Minibinder replacements against the MioC protein of Paraglaciecola

The surface that the binder covers on Paraglaciecola MioC is made mostly of loops, together with parts of two helices and a short stretch of strand. It mixes hydrophobic side chains, acidic groups and exposed backbone. The binder is a helical minibinder of 78 residues that lays its first helix across this surface.

Target sequence: MVDFEIIVGSVLGASEYVAEAIEEKLTEYKLTSQVHLSPDLTEISNAATWIICTSTHGAGDLPDNIHKFIKQVESTDLSGTTFILVGLGDSSYDTFCHGALKIEKILKNSGARLDTPALNIDVLNQPIPEHSAIQWLEIWLDSRG

Starting binder sequence: QSKEERRREARHDIALLIYILQHLLRKHKSYSPEELANILEEKFKALGYDSDEEIKKAFVEKLRSAGYNEVAEYIEKQ

Co-folded model of the target and the binder:
Amino acid sequence: MVDFEIIVGSVLGASEYVAEAIEEKLTEYKLTSQVHLSPDLTEISNAATWIICTSTHGAGDLPDNIHKFIKQVESTDLSGTTFILVGLGDSSYDTFCHGALKIEKILKNSGARLDTPALNIDVLNQPIPEHSAIQWLEIWLDSRG
Amino acid sequence: QSKEERRREARHDIALLIYILQHLLRKHKSYSPEELANILEEKFKALGYDSDEEIKKAFVEKLRSAGYNEVAEYIEKQ
């Protein structure tokens, strides 16, 4: 069993770059994690803290690779599960964070708790978007005391 | 879904494609513009955008505005 389950929503691979950076940072903190590129709730520990890393697609839709996971979540009591959330997109559009907001709502409706405000990264308005995720993660990890 | 709505939605995916390009260049500085264009076009096709000329035009324009003129040129010629 790992300390963190990293759950990726992406068809382009962009969220995987952010997830990889998060995995490396957790290892620096001596924390264990597992990355799920085809997440299946039966393989994901409810005792671990979840890190959701997803892009926004279309009008706020979720990437295809996470649809099975979302259906499983909607039919499962996730009380006691804690998550944090990173969304990727372009802030010049009104649907910028809608994929992340959709996941946040679904997880909360199933009983899971968001432990810190979600991070929404504008991938074109920052020099290295994955470093923004790392800085945000470090702040959260340091505050968990 | 209208064509205008689908084209507006493609803009997020185009931004992600530009991020992918920038990430590849930071990690693998030996890519040629043609190699980068091929990688990006494969992803563009996987999203189903290659049959819409206005989405392709938007992608090419975004690449040029971000300074990737040679990559844009290869994709435009496809």

All structures and changes in binding described here are computed, and none is measured. Each step makes one or two replacements in the running best, which is at first the starting binder, and is compared with it.

In step 1, when E9L+K62E is introduced into the running best, predicted binding declines. Leu9 on the binder's first helix lies against target Gly58 and Ala59, as Glu9 does. On the third helix, Lys62 grazes target Asp90 and Leu124, whereas Glu62 makes no lasting contact. Binder His12 and Leu16 also lose some packing. An acid near Asp90 may be unwelcome, but the two effects cannot be separated.

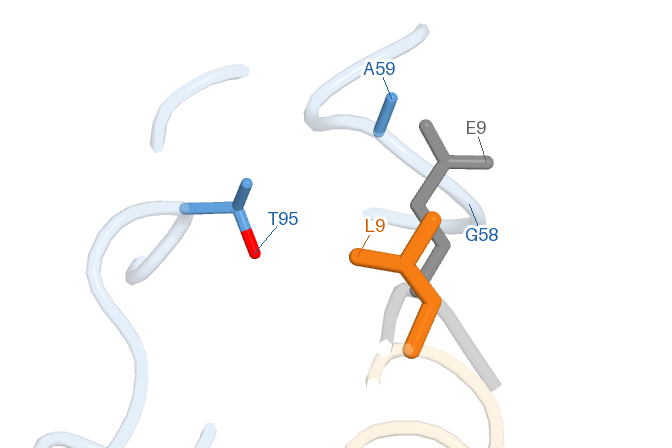
E9L beside target Gly58, Ala59 and Thr95, with the old side chain gray, the new one orange and the target's residues blue. These views use one predicted model apiece and draw its polar contacts as dashes; the text counts only contacts that most of the models share.

In step 2, the calculations indicate that Y19D strongly disfavors complex formation. Binder Tyr19, on the first helix, nestles among target Ala14, Tyr17, Val123 and Pro129 and hydrogen bonds to Glu130. With aspartate, the model cannot place the binder reliably. A short acid probably leaves this hydrophobic pocket unfilled while bringing negative charge toward Glu130.

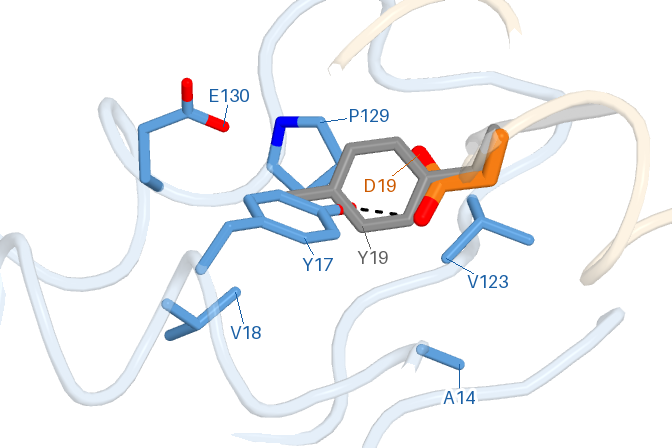
Y19D among target Ala14, Tyr17, Val18, Val123, Pro129 and Glu130.

In step 3, the binder with L17I+Y19W should bind much less avidly than the running best. Binder Leu17 normally rests against target Leu12, and Tyr19 fills its pocket, but the variant has no dependable bound arrangement. Tryptophan may be too bulky and lacks the hydroxyl, while β-branched isoleucine suits a helix less well than leucine. Either could be responsible.

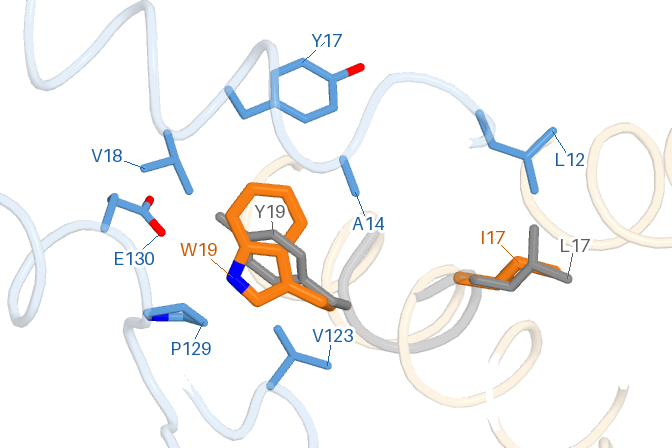
L17I+Y19W with target Leu12, Ala14, Tyr17, Val123, Pro129 and Glu130.

In step 4, the change is L47M+Y49F, and predicted binding stays about the same. On the binder's second helix, Met47 keeps the contact that Leu47 has with target Leu12 but gives up Val11. In the following loop, Phe49 loses the faint touch of Tyr49 on target His57, and binder His12 again sheds some packing. These conservative replacements appear tolerated together, and they are not kept.

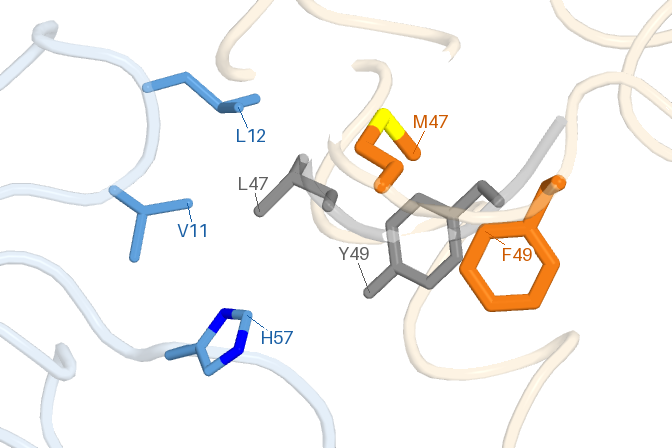
L47M+Y49F near target Val11, Leu12 and His57.

In step 5, Q22K, compared with the running best, produces tighter predicted binding. Gln22 on the binder's first helix only brushes target Val123 and Leu124. Lys22 hydrogen bonds to the backbone of Val123 and Gln126, and binder Tyr19 adds a contact with target Val18. The long lysine side chain ends in a charged donor, which plausibly suits the exposed carbonyl oxygens of this loop. Q22K is carried forward.

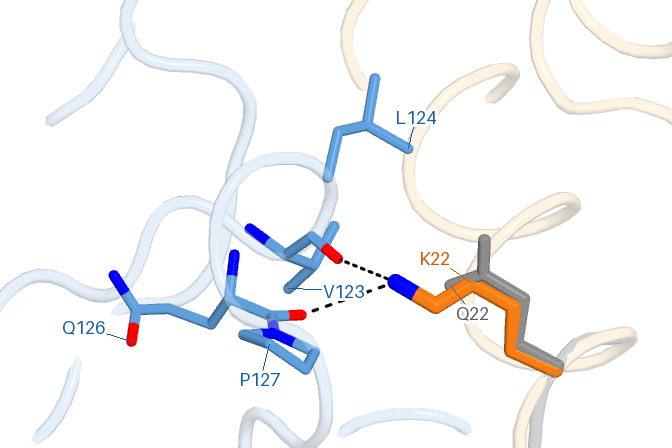
Q22K beside target Val123, Leu124, Gln126 and Pro127.

In step 6, variant R26F is predicted to lower affinity. Binder Arg26, farther along the first helix, forms a salt bridge with target Glu130, hydrogen bonds to the backbone of Pro127 and leans on Ile128. Phe26 keeps only the Ile128 contact. Although binder Lys22 gains a backbone bond, Lys43 loses one. The site appears to reward charge and hydrogen bonding over hydrophobic bulk.

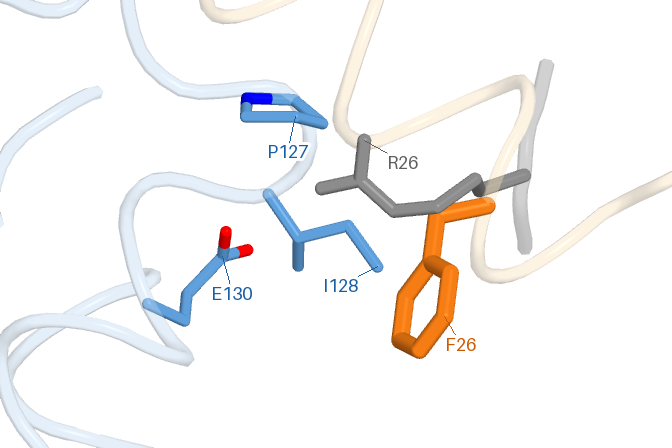
R26F beside target Pro127, Ile128 and Glu130.

In step 7, when Y19K+I20V enters the running best, predicted binding falls sharply, and the position of the binder becomes uncertain. Beforehand, binder Tyr19 fills its pocket and Ile20 covers target Leu12, Ala14 and Tyr17. Lysine might pair with Glu130 but cannot supply a broad ring, and valine is a carbon short of isoleucine. The pair probably weakens the hydrophobic center of the interface.

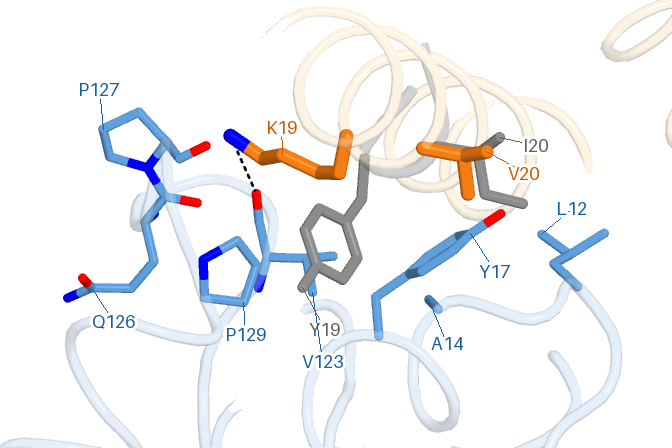
Y19K+I20V with target Leu12, Ala14, Tyr17, Val123 and Pro129.

In step 8, the calculations indicate that H12D+L16D favors complex formation. Both positions lie on the binder's first helix. His12 touches target Thr56, Asp90, Tyr93, Thr95 and Phe96, whereas Asp12 stays against Thr56 and hydrogen bonds to the backbone of Gly58. Asp16 keeps the contact of Leu16 with target Ala14, gives up Leu12 and Val123, and hydrogen bonds to Ser55. Elsewhere, binder Lys22 bonds to the backbone of target Leu124, and Lys62 to Ser92.

Packing is traded here for polar bonds, which suggests that short carboxylates suit the backbone amides and hydroxyls of these loops. Neither aspartate can be credited alone, and both are carried forward.

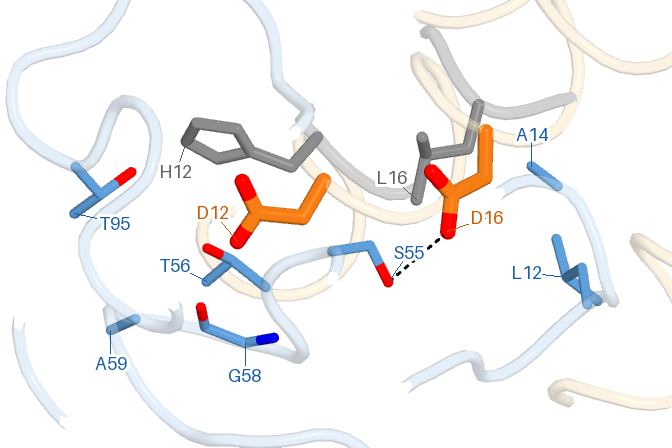
H12D+L16D among target Leu12, Ala14, Ser55, Thr56, Gly58 and Thr95.

In step 9, the binder with K62E should bind far less avidly than the running best. Binder Lys62 now forms a salt bridge with target Asp90, hydrogen bonds to Ser92 and touches Leu124. With glutamate, no trustworthy complex emerges. Reversing the charge probably turns attraction to Asp90 into repulsion, a reading that also fits step 1.

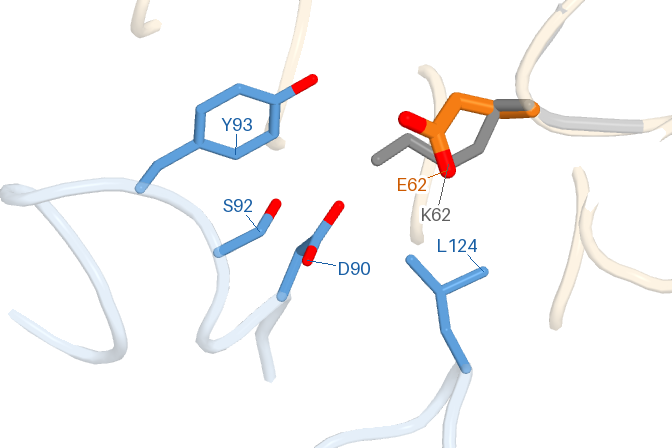
K62E, laid onto the earlier design's pose, with target Asp90, Ser92, Tyr93 and Leu124.

In step 10, the change is K22Q, and the predicted outcome is a large decline. Binder Lys22 bonds to the backbone of target Val123, Leu124 and Gln126, while the restored glutamine merely skims the first two. Binder Asp16 also loses its bond to target Ser55, although Ala15 regains some packing. The reversal supports step 5, since a neutral amide seems unable to hold this loop as lysine does.

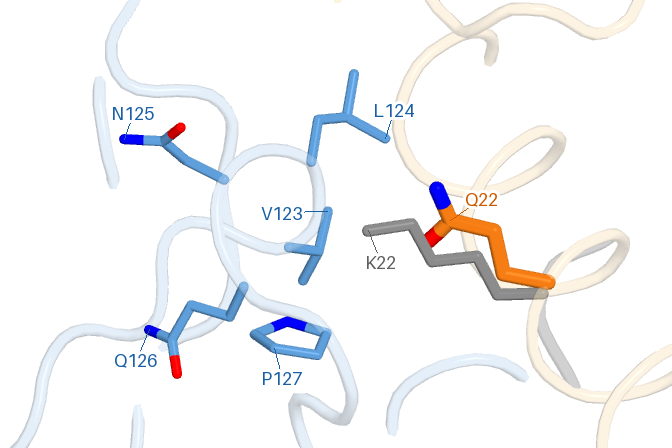
K22Q beside target Val123, Leu124, Asn125, Gln126 and Pro127.

In step 11, A66Q produces looser predicted binding than the running best. Ala66 on the binder's third helix has no lasting contact with the target, and Gln66 reaches target Leu124. However, binder Lys62, one turn away, loses its hydrogen bond to Ser92. The larger side chain may disturb that neighbor, so an added contact need not be a gain.

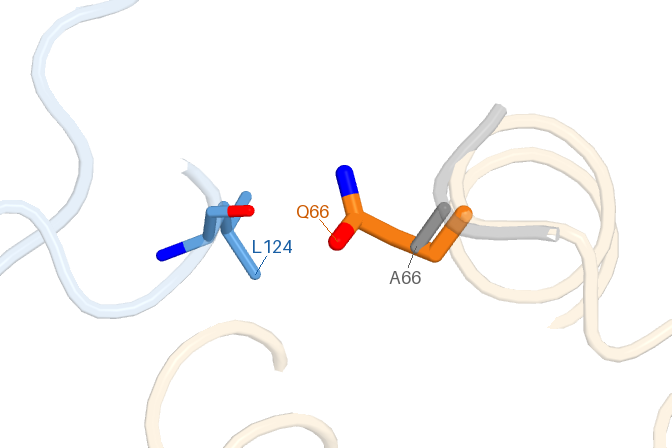
A66Q beside target Leu124.

In step 12, variant E9Q+Y19F is computed to lower affinity. Binder Gln9 stays near target Gly58 but lacks the hydrogen bond that Glu9 now makes to His57. Phe19 keeps the hydrophobic contacts of Tyr19, yet without a hydroxyl it cannot bond to Glu130. New hydrogen bonds from binder Asp12 and His23 apparently do not compensate. A phenyl ring seems to fit the pocket, and either lost bond could explain the decline.

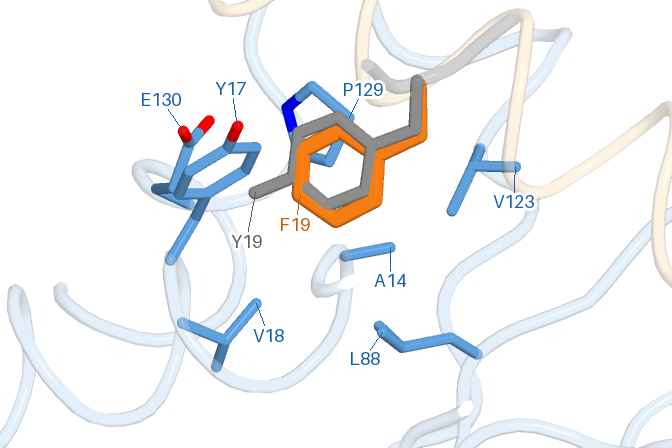
Y19F among target Ala14, Tyr17, Val18, Leu88, Val123, Pro129 and Glu130.

In step 13, when R11Q+A46T is introduced, predicted binding improves. Arg11 on the binder's first helix simply lies against target Tyr93. Gln11 keeps that contact, hydrogen bonds to Asp94 and Thr95, and makes a main-chain bond with Gly58. Binder Asp12 also draws closer to target Gly58 and bonds to the backbone of Gly60. On the second helix, Thr46 just reaches target Leu12, where Ala46 has no stable contact.

The smaller glutamine may let the helix settle into these loops, although a contribution from Thr46 cannot be excluded. Both replacements are carried forward.

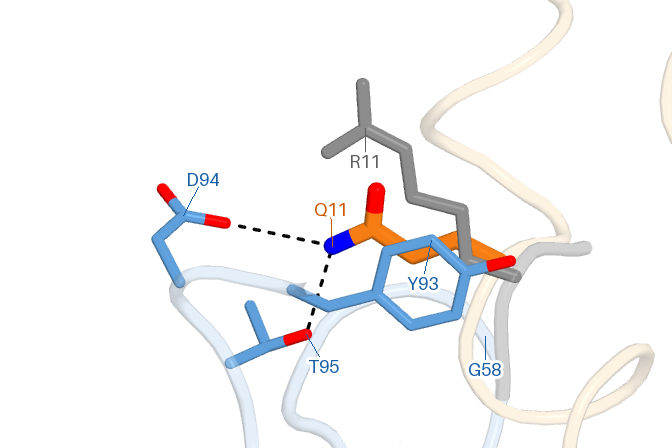
R11Q with target Gly58, Tyr93, Asp94 and Thr95.

In step 14, the calculations indicate that H23F strongly disfavors complex formation. His23 on the binder's first helix rests against target Tyr17, and Phe23 touches both Tyr17 and Glu130. Binder Ala15 loses contact with target Gly89, and Lys22 with Pro127. The larger ring may crowd Glu130, the partner of binder Tyr19 and Arg26, though the contacts hardly explain so large a drop.

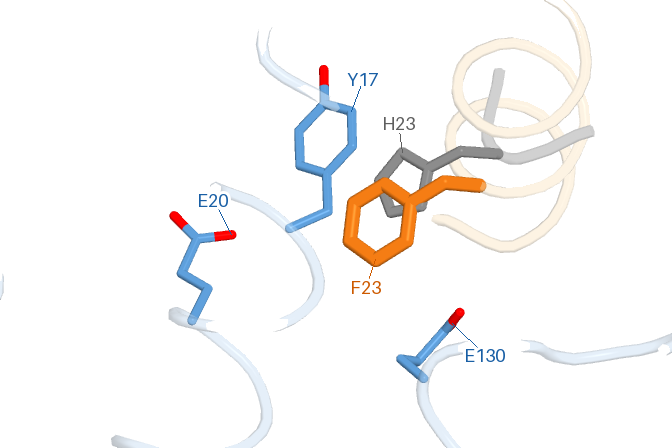
H23F near target Tyr17, Glu20 and Glu130.

In step 15, the binder with H23Y should bind less avidly than the running best. Like phenylalanine, Tyr23 adds a contact with target Glu130 to the one histidine has with Tyr17, and nothing else shifts. Its hydroxyl may soften the penalty beside an acid, but the smaller histidine still appears to fit better.

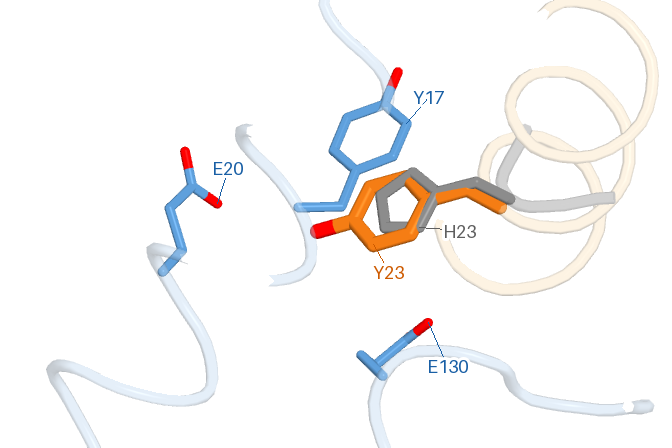
H23Y near target Tyr17, Glu20 and Glu130.

In step 16, the change is K3P+H23F, and the predicted outcome is a decline. Position 3, at the start of the binder's first helix, stays clear of the target as either lysine or proline. Phe23 again meets target Tyr17 and Glu130, and binder Lys22 again loses Pro127. The contacts do not show why the loss is milder than with H23F alone.

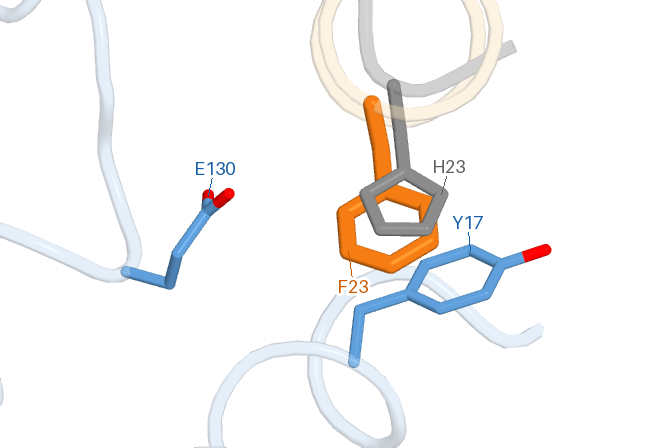
H23F beside target Tyr17 and Glu130.

In step 17, H23F+A66Q produces much looser predicted binding. Binder Phe23 reaches target Glu130 as before, and Gln66 presses against Leu124, which Ala66 only grazes. A few contacts appear elsewhere, but binder Gln11 and Asp12 lose their main-chain bonds with target Gly58, and Gln11 loses its bond to Asp94. Each replacement is unfavorable alone, and together they may shift the helix in its seat.

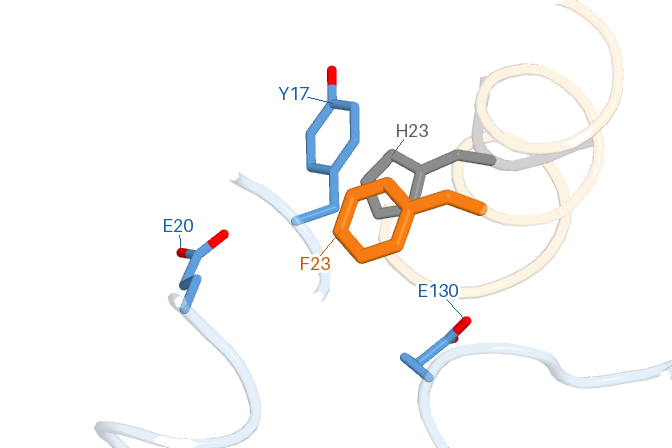
H23F with target Tyr17, Glu20 and Glu130.

In step 18, variant Q11Y+R26D is predicted to lower affinity greatly. Binder Tyr11 still lies against target Tyr93 but loses the bonds of Gln11 to Gly58, Asp94 and Thr95. Asp26 keeps the Ile128 contact of Arg26, loses the bond to Pro127, and puts a like charge beside Glu130 in place of the salt bridge. Both ends of the helix lose polar anchors, and their shares of the damage are unknown.

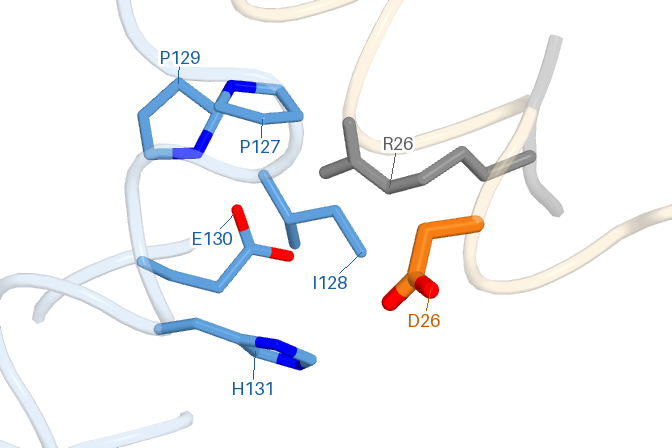
R26D beside target Pro127, Ile128, Pro129, Glu130 and His131.

In step 19, when A10E+I20A is introduced, predicted binding drops steeply, and the model no longer settles on a placement. In the running best, binder Ala10 lightly touches target Gly58, and Ile20 covers Leu12 and Ala14. Alanine at 20 would leave that hydrophobic patch exposed, while glutamate at 10 may crowd the loop. Both steps that shrink Ile20 fare badly, but each includes a second replacement.

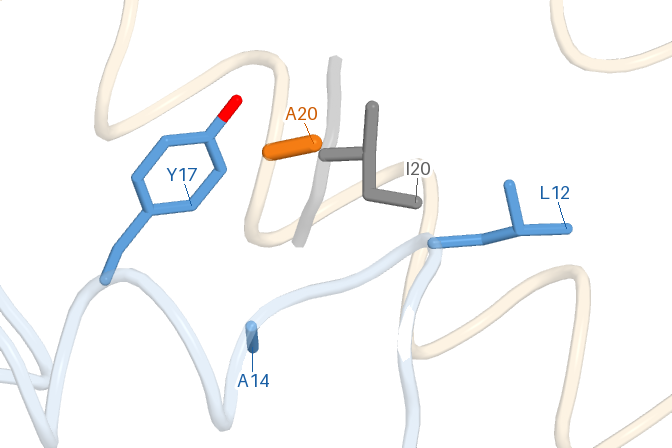
I20A with target Leu12, Ala14 and Tyr17.

The overall best is the design from step 13, which carries R11Q+H12D+L16D+Q22K+A46T. It is predicted to bind far better than the starting binder, and its interface is modelled with confidence.

Final binder sequence: QSKEERRREAQDDIADLIYILKHLLRKHKSYSPEELANILEEKFKTLGYDSDEEIKKAFVEKLRSAGYNEVAEYIEKQ

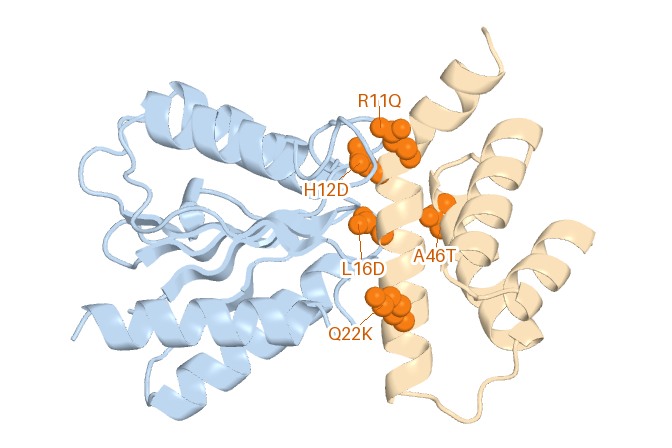
The whole final complex, with the target pale blue, the binder pale orange and the side chains that differ from the start as orange spheres.

The predictions favor a first helix with a hydrophobic center and polar anchors on either side. At the center, binder Tyr19 fills the pocket around target Ala14, Tyr17, Val18, Leu88, Val123 and Pro129 and bonds to Glu130. Beside it, aliphatic side chains at binder positions 17, 20 and 47 cover target Leu12. Toward the start of the helix, the favored designs have compact polar residues: Gln11, Asp12 and Asp16 hydrogen bond with the target loops bearing Ser55, Gly58, Gly60, Asp94 and Thr95, although each arrives as part of a pair.

Positive charge is favored at three binder positions: Lys22 for the backbone of target Val123, Leu124 and Gln126, Arg26 for Glu130, and Lys62 for Asp90. The predictions argue against acids at binder positions 19 and 62, and probably 26, against neutral substitutes for Lys22 or Arg26, and against larger rings at 23 or glutamine at 66. With less certainty, they also argue against shrinking Ile20 or exchanging Tyr19 for another aromatic residue.